Designing a nanobody against general stress protein 17M

How can a binder cover a surface on which oily side chains, acidic groups and exposed backbone lie close together? Burying hydrocarbon is generally favorable, but a polar group that loses its water needs a new partner. Such a site, formed mostly of helices and loops, lies on general stress protein 17M from Bacillales. All structures and binding effects here are computed, not measured.

The target sequence is: MAPFIKAYHDDDKIKEAIEILKSNKVDSKEIYVITHDDDRTKRIADNSGANVIGMSEQGVADAVKTSFRKKGDELRNKLESVGFDENQAVQYEAQLDKGVVYLIVTEAYGVDLDAVLA

The starting nanobody is: EVQLVESGGGLVQPGGSLRLSCAASGFTGSVILNIGWVRRAPGKGEELVARLNLYLGRTYYADSVKGRFTISADISKNTAYLQMNSLRVEDTAVYYCARMRGPRFSVSDADIWGQGTLVTVSS

Backbone model:
Amino acid sequence: MAPFIKAYHDDDKIKEAIEILKSNKVDSKEIYVITHDDDRTKRIADNSGANVIGMSEQGVADAVKTSFRKKGDELRNKLESVGFDENQAVQYEAQLDKGVVYLIVTEAYGVDLDAVLA
Amino acid sequence: EVQLVESGGGLVQPGGSLRLSCAASGFTGSVILNIGWVRRAPGKGEELVARLNLYLGRTYYADSVKGRFTISADISKNTAYLQMNSLRVEDTAVYYCARMRGPRFSVSDADIWGQGTLVTVSS
């Protein structure tokens, strides 16, 4: 099944959402953020305790940076890596190009994420 | 063009160990960031036995091999490995490494395949 994903347009709102998830016992290791801009993504993750796809180890981060010539390919591959199919990755990547920030939860272990973030 | 080449197969006794290697070649280094090992036993279909997703730092295993097989990678050598311990006769198969894409622990998500290496577990 595809992971949970929710769009935000405001970096403060997504940070608040992440705090709500953590307060409701969502494991922080399952919480990811992604934007089009690597610096924005890292800043949100650092300030909220969320994770960045492909930055768990320096060697992985370096390999990701050198593996893709186009940013769109990198973003689509990251979205597929968390469990989205190719069509979903294309759709979400198009929104990233427009400045959307996504909150992704890879596993919630029974927590109703739609209710928690309503 | 990217190629995957498996090695390390052979004949081993039940209870023994083997380490398979999957060397990626070509000008792209990204194939081992999401890699799996698939096996095909005589007269049986394909089974994905292990998947490594370096984007998330996660490993996944089929129930049939959990606790006995370990997938890993050396990014600097562009090589993935499958350490197979406590081998059983039913582990006899041709083993393939494959680049994985998509959301599933499924052979259907494999899109670049190696040539295969034969593992025979027999007394």

Numbering runs sequentially along each chain and follows no antibody scheme. Substitutions are always in the binder, and each variant is built on and compared with the reference, the best design so far.

What happens with N34→S in CDR1 and L56→M in CDR2? The pair is predicted to diminish binding sharply. In the reference, N34 grazes target S81 and L56 rests against target Y32. The variant cannot be placed reliably on the target, so there are no new contacts to explain the loss.

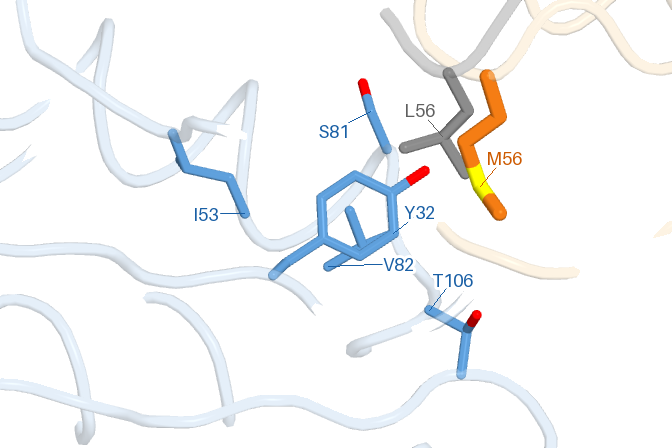
L56→M near target Y32, I53 and V82, with the old side chain gray, the new one orange and target residues blue. These views use one predicted model apiece and draw its polar contacts as dashes; the text counts only contacts that most of the models share.

How does Y55→L in CDR2 fare with P103→N in CDR3? It is predicted to boost binding, and this variant becomes the reference. L55 keeps the backbone hydrogen bond to target G54 and the contact with S81, but gives up I53, V64 and K78. N103 only brushes target G83, where proline packed, while binder F27 gains target R69. These contacts do not clearly explain the gain.

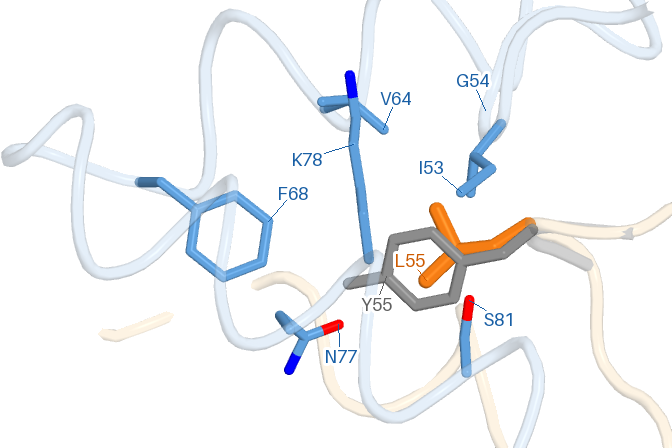
Y55→L among target I53, G54, V64, K78 and S81.

What follows from L55→N and L56→A? Predicted binding diminishes greatly, and no dependable pose emerges. The leucines lie against target S81, Y32 and V82. Making one polar and the other short plausibly strips too much hydrocarbon from CDR2.

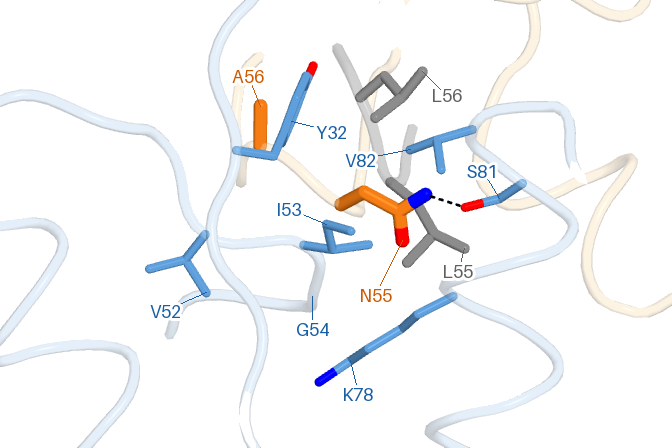
L55→N and L56→A beside target Y32, G54, S81 and V82.

What do L33→E in CDR1 and R101→K in CDR3 do? They are expected to diminish binding sharply. K101 keeps the salt bridge to target E80. E33 still meets target V64 and adds a hydrogen bond to N77, while binder F27 loses target R69. The likely cost is a carboxylate lying against valine, where leucine offered an oily match.

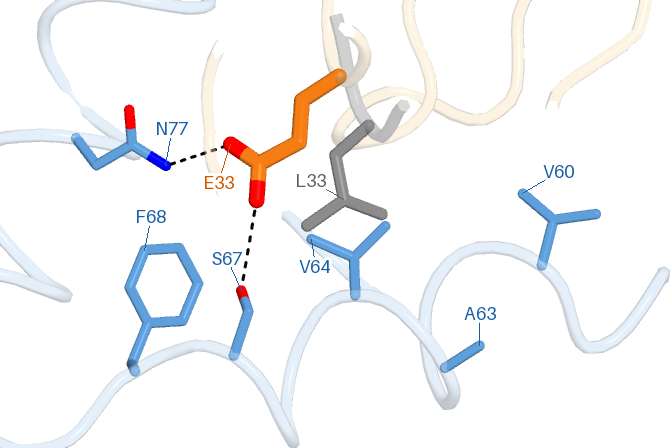
L33→E near target V64, F68 and N77.

Suppose L55→T accompanies R101→Y: how does binding respond? The model has it diminishing greatly. The pose shifts, and T55 reaches target I53 and V82 and hydrogen-bonds to S81. Y101, being uncharged, cannot continue arginine's salt bridge to target E80, a loss that may outweigh the added contacts.

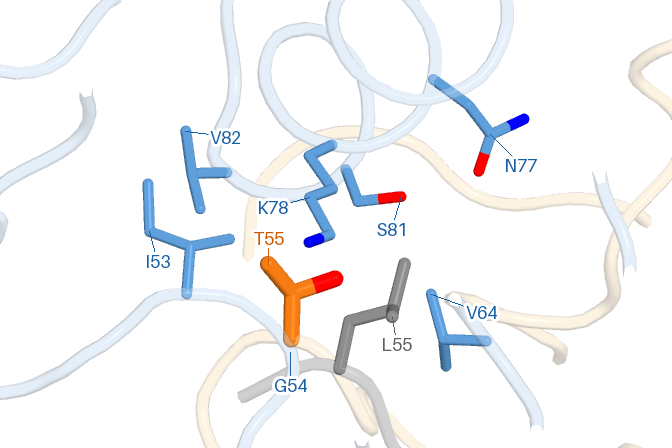
L55→T among target I53, G54, S81 and V82.

What about S30→D in CDR1 with R101→K? Predicted binding is essentially unchanged, and the reference stays. Where serine only skims the surface, D30 lies against target F68 and makes a backbone hydrogen bond to S67, but binder L54 loses target V60. K101 still pairs with target E80, suggesting that lysine can serve here.

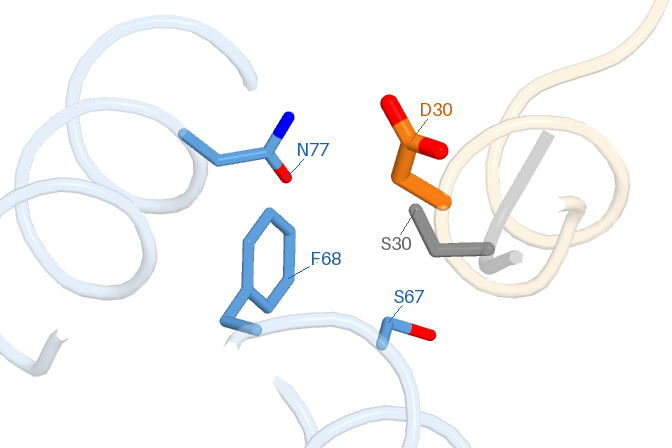
S30→D beside target S67, F68 and N77.

How do S30→Q and the CDR2 substitution L54→Y combine? They diminish predicted binding. Q30 gains packing against target F68, but Y54 meets V64 in place of leucine's contact with V60 and backbone hydrogen bond to S56. Binder framework residue I75 also loses target V60, so the larger ring may seat this edge less well.

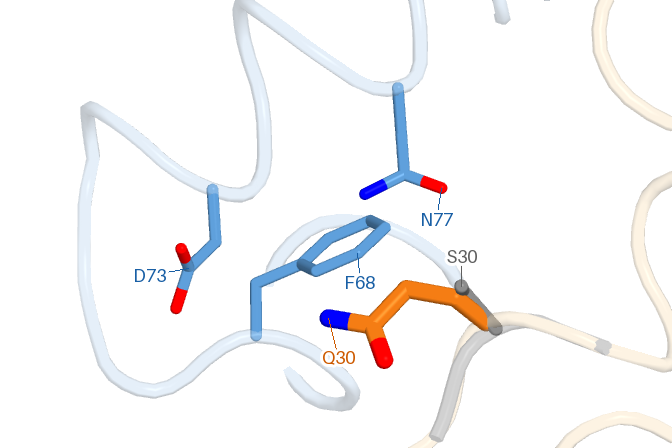
S30→Q near target F68, D73 and N77, with the old binder laid onto the new pose.

What is the effect of L56→M with R58→D, both in CDR2? Binding is predicted to diminish. M56 retains leucine's contacts with target Y32 and V82. D58, however, loses arginine's salt bridge to target E30 and hydrogen bonds to Y32 and T106. The pose shifts, and binder R101 parts from target E80. Placing an acid near the acidic E30 is the likelier cause.

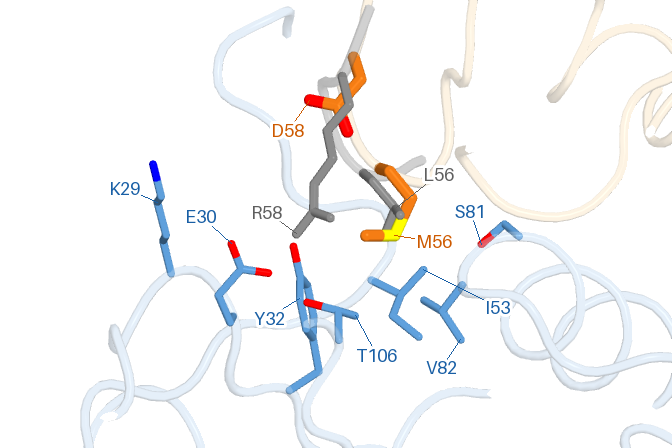
L56→M and R58→D near target E30, Y32, V82 and T106.

Where do L54→T and R101→Y lead? To diminished binding, by computation. The shorter T54 hardly reaches target S56 and V60, both engaged by leucine, and Y101 again forfeits the salt bridge to target E80. Either loss could account for the result.

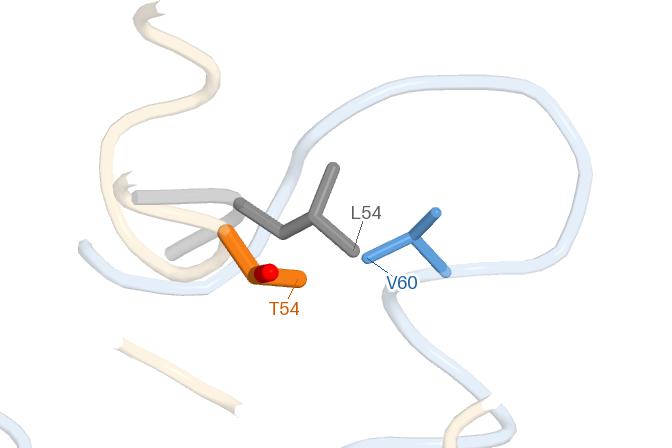
L54→T beside target V60.

What if CDR2 takes L56→D and G57→I? Modelled binding diminishes steeply, with no trustworthy pose. Aspartate would bring charge to target Y32 and V82, where leucine sits, and isoleucine adds bulk where glycine just touches target S56. Both are plausible penalties, and this variant cannot separate them.

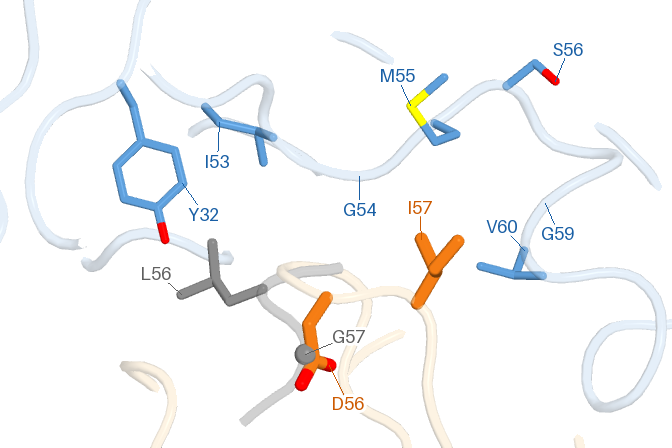
L56→D and G57→I near target Y32, G54 and S56.

How does the design respond to L33→F and R58→N? The pair is predicted to diminish binding greatly. F33 keeps target V64 and extends to S67 and F68, but N58 holds none of arginine's bonds to target E30, Y32 and T106. Extra packing in CDR1 apparently cannot replace that polar network.

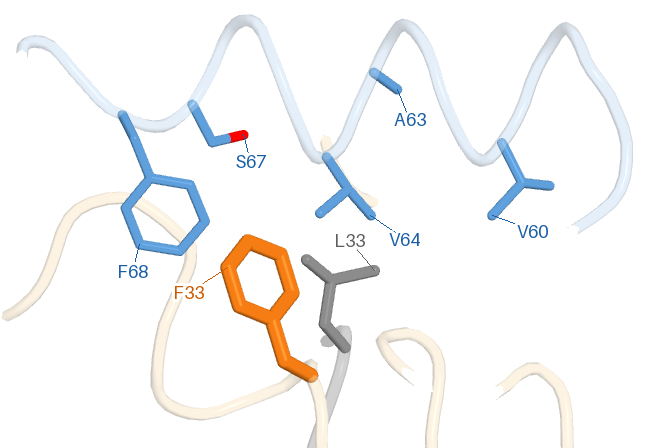
L33→F among target V64, S67 and F68.

What comes of F27→M in CDR1 with R58→F? Computed binding diminishes sharply. M27 lets go of target R69, F58 finds no lasting partner, and binder R101 loses target E80. Aspartate, asparagine and phenylalanine at 58 all drop the bonds to target E30 and Y32, which points to a need for arginine's reach and charge.

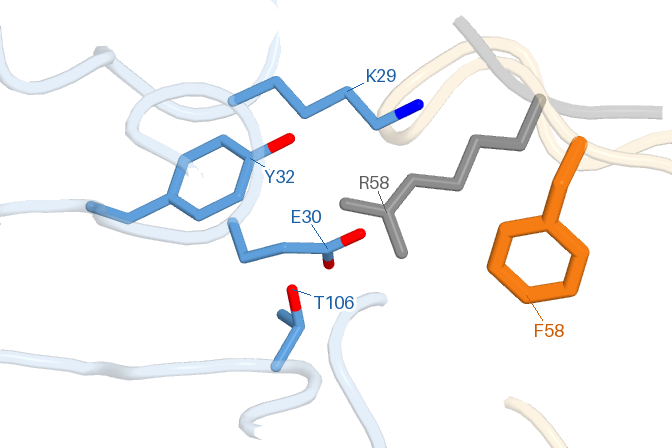
R58→F near target K29, E30, Y32 and T106.

And L56→N with G102→S in CDR3? These are expected to diminish binding greatly, and the binder's placement becomes uncertain. G102 has only glancing contact with target E80 and S81, whereas L56 covers Y32 and V82. A polar amide probably suits that patch poorly, though losing glycine's flexibility may also matter.

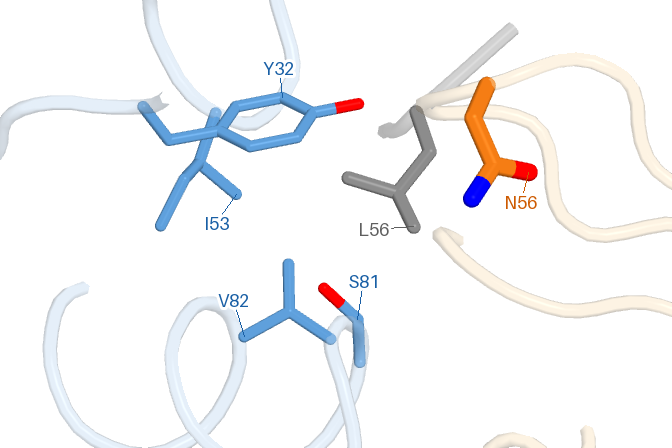
L56→N beside target Y32, I53, S81 and V82.

What results from F27→S and, in CDR2, N53→Q? Binding is predicted to diminish steeply. S27 loses target R69, Q53 loses asparagine's hydrogen bond to the backbone of target S81, and the pose moves. Glutamine carries the same amide one carbon farther out, so that bond seems to depend on exact length.

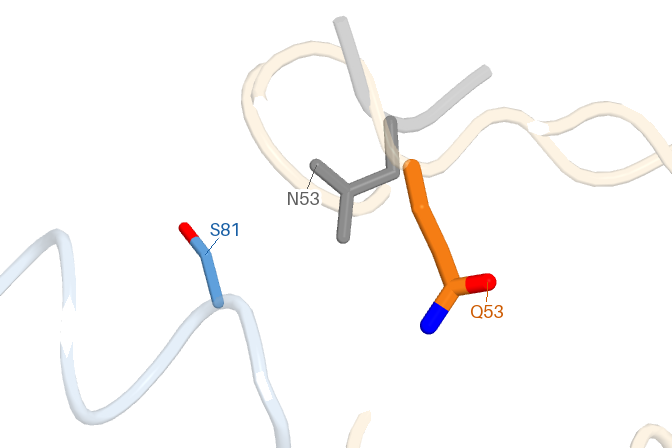
N53→Q beside target S81.

How do R101→K and N103→A perform together? They diminish modelled binding. K101 preserves the salt bridge to target E80, and A103, like asparagine, only skims target S81, V82 and G83. The contacts change too little to explain the decline.

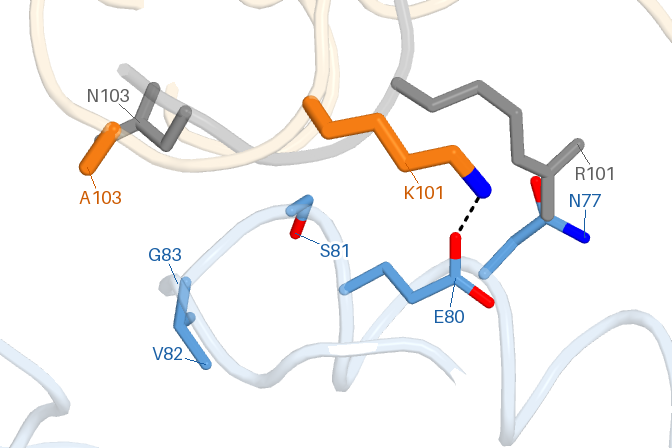
R101→K and N103→A near target E80, S81, V82 and G83.

What happens with F27→T and L55→F? They are predicted to boost binding, and both pass into the new reference. T27 gives up target R69. F55 keeps leucine's backbone bond to target G54 and contact with S81, and adds I53, V64, F68 and K78, while binder R101 gains a salt bridge to target E86. Better filling of a largely oily pocket is the likely reason, although neither substitution is tested alone.

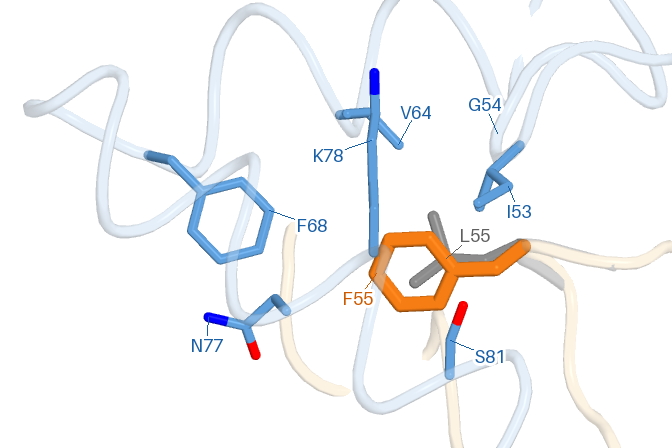
L55→F among target I53, G54, V64, F68, K78 and S81.

What do N53→D and L54→D bring? Predicted binding diminishes greatly, leaving no reliable pose. In the reference, N53 bonds to the backbone of target S81 and L54 covers V60. Aspartate lacks asparagine's hydrogen bond donor and leucine's oily surface, so both interactions may suffer.

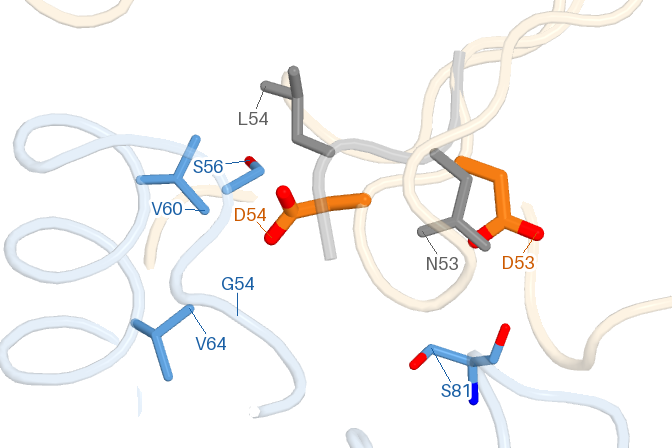
N53→D and L54→D near target S56, V60 and S81, with the variant laid onto the earlier design's pose.

How does G29→L in CDR1 fare with N103→G? It is computed to diminish binding sharply, and no pose can be assigned with confidence. G29 only grazes target S67, as N103 does the stretch from E80 to G83, so contacts offer little explanation. Removing one glycine and adding another may alter the shapes of the loops.

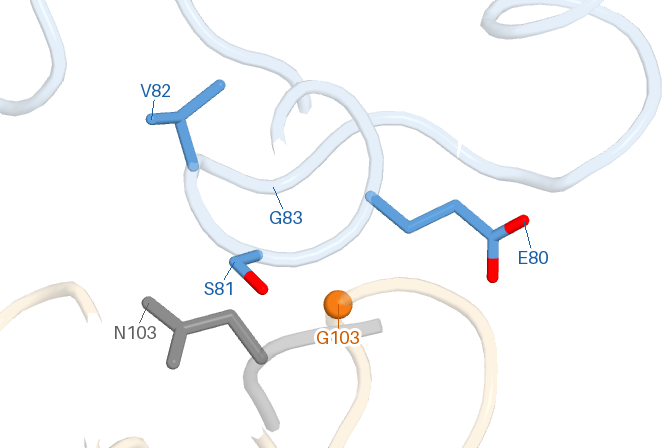
N103→G near target E80, S81, V82 and G83.

The best design overall differs from the start by F27→T, Y55→F (by way of leucine) and P103→N. Together these are predicted to boost binding greatly, though the modelled interface is only moderately certain.

Its sequence is: EVQLVESGGGLVQPGGSLRLSCAASGTTGSVILNIGWVRRAPGKGEELVARLNLFLGRTYYADSVKGRFTISADISKNTAYLQMNSLRVEDTAVYYCARMRGNRFSVSDADIWGQGTLVTVSS

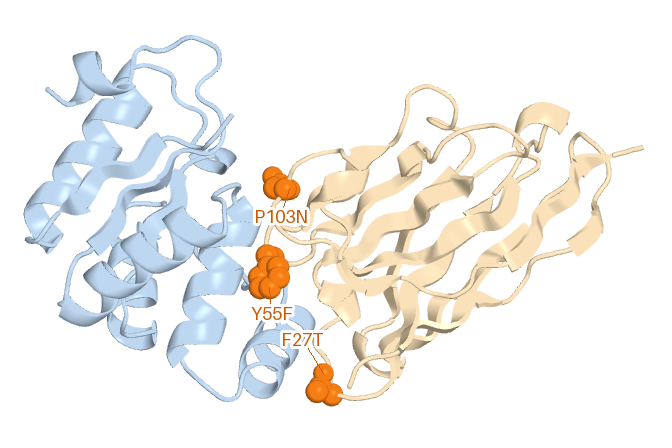
The final complex, with the target pale blue, the binder pale orange and side chains that differ from the start as orange spheres.

What, then, does this target want from a binder? The predictions favor a hydrophobic center built on CDR2. Binder F55 sits among target I53, V64, F68, K78 and S81, with its backbone bonded to G54. Around it, binder L54 covers target V60, binder L56 covers target Y32 and V82, and binder L33 meets target V64. They also favor well-placed polar groups at the edges: asparagine at 53 for the backbone of target S81, arginine at 58 for target E30 and Y32, and a positive charge at 101 for target E80, where arginine can also reach E86.

The predictions disfavor acids at 33, 54 and 56, small or polar replacements for the CDR2 leucines, a longer or acidic side chain at 53, and loss of positive charge at 58 or 101. Variants that replace the binder's glycines at 29, 57 or 102 also fare poorly. Because every variant carries paired substitutions, each of these preferences remains an inference.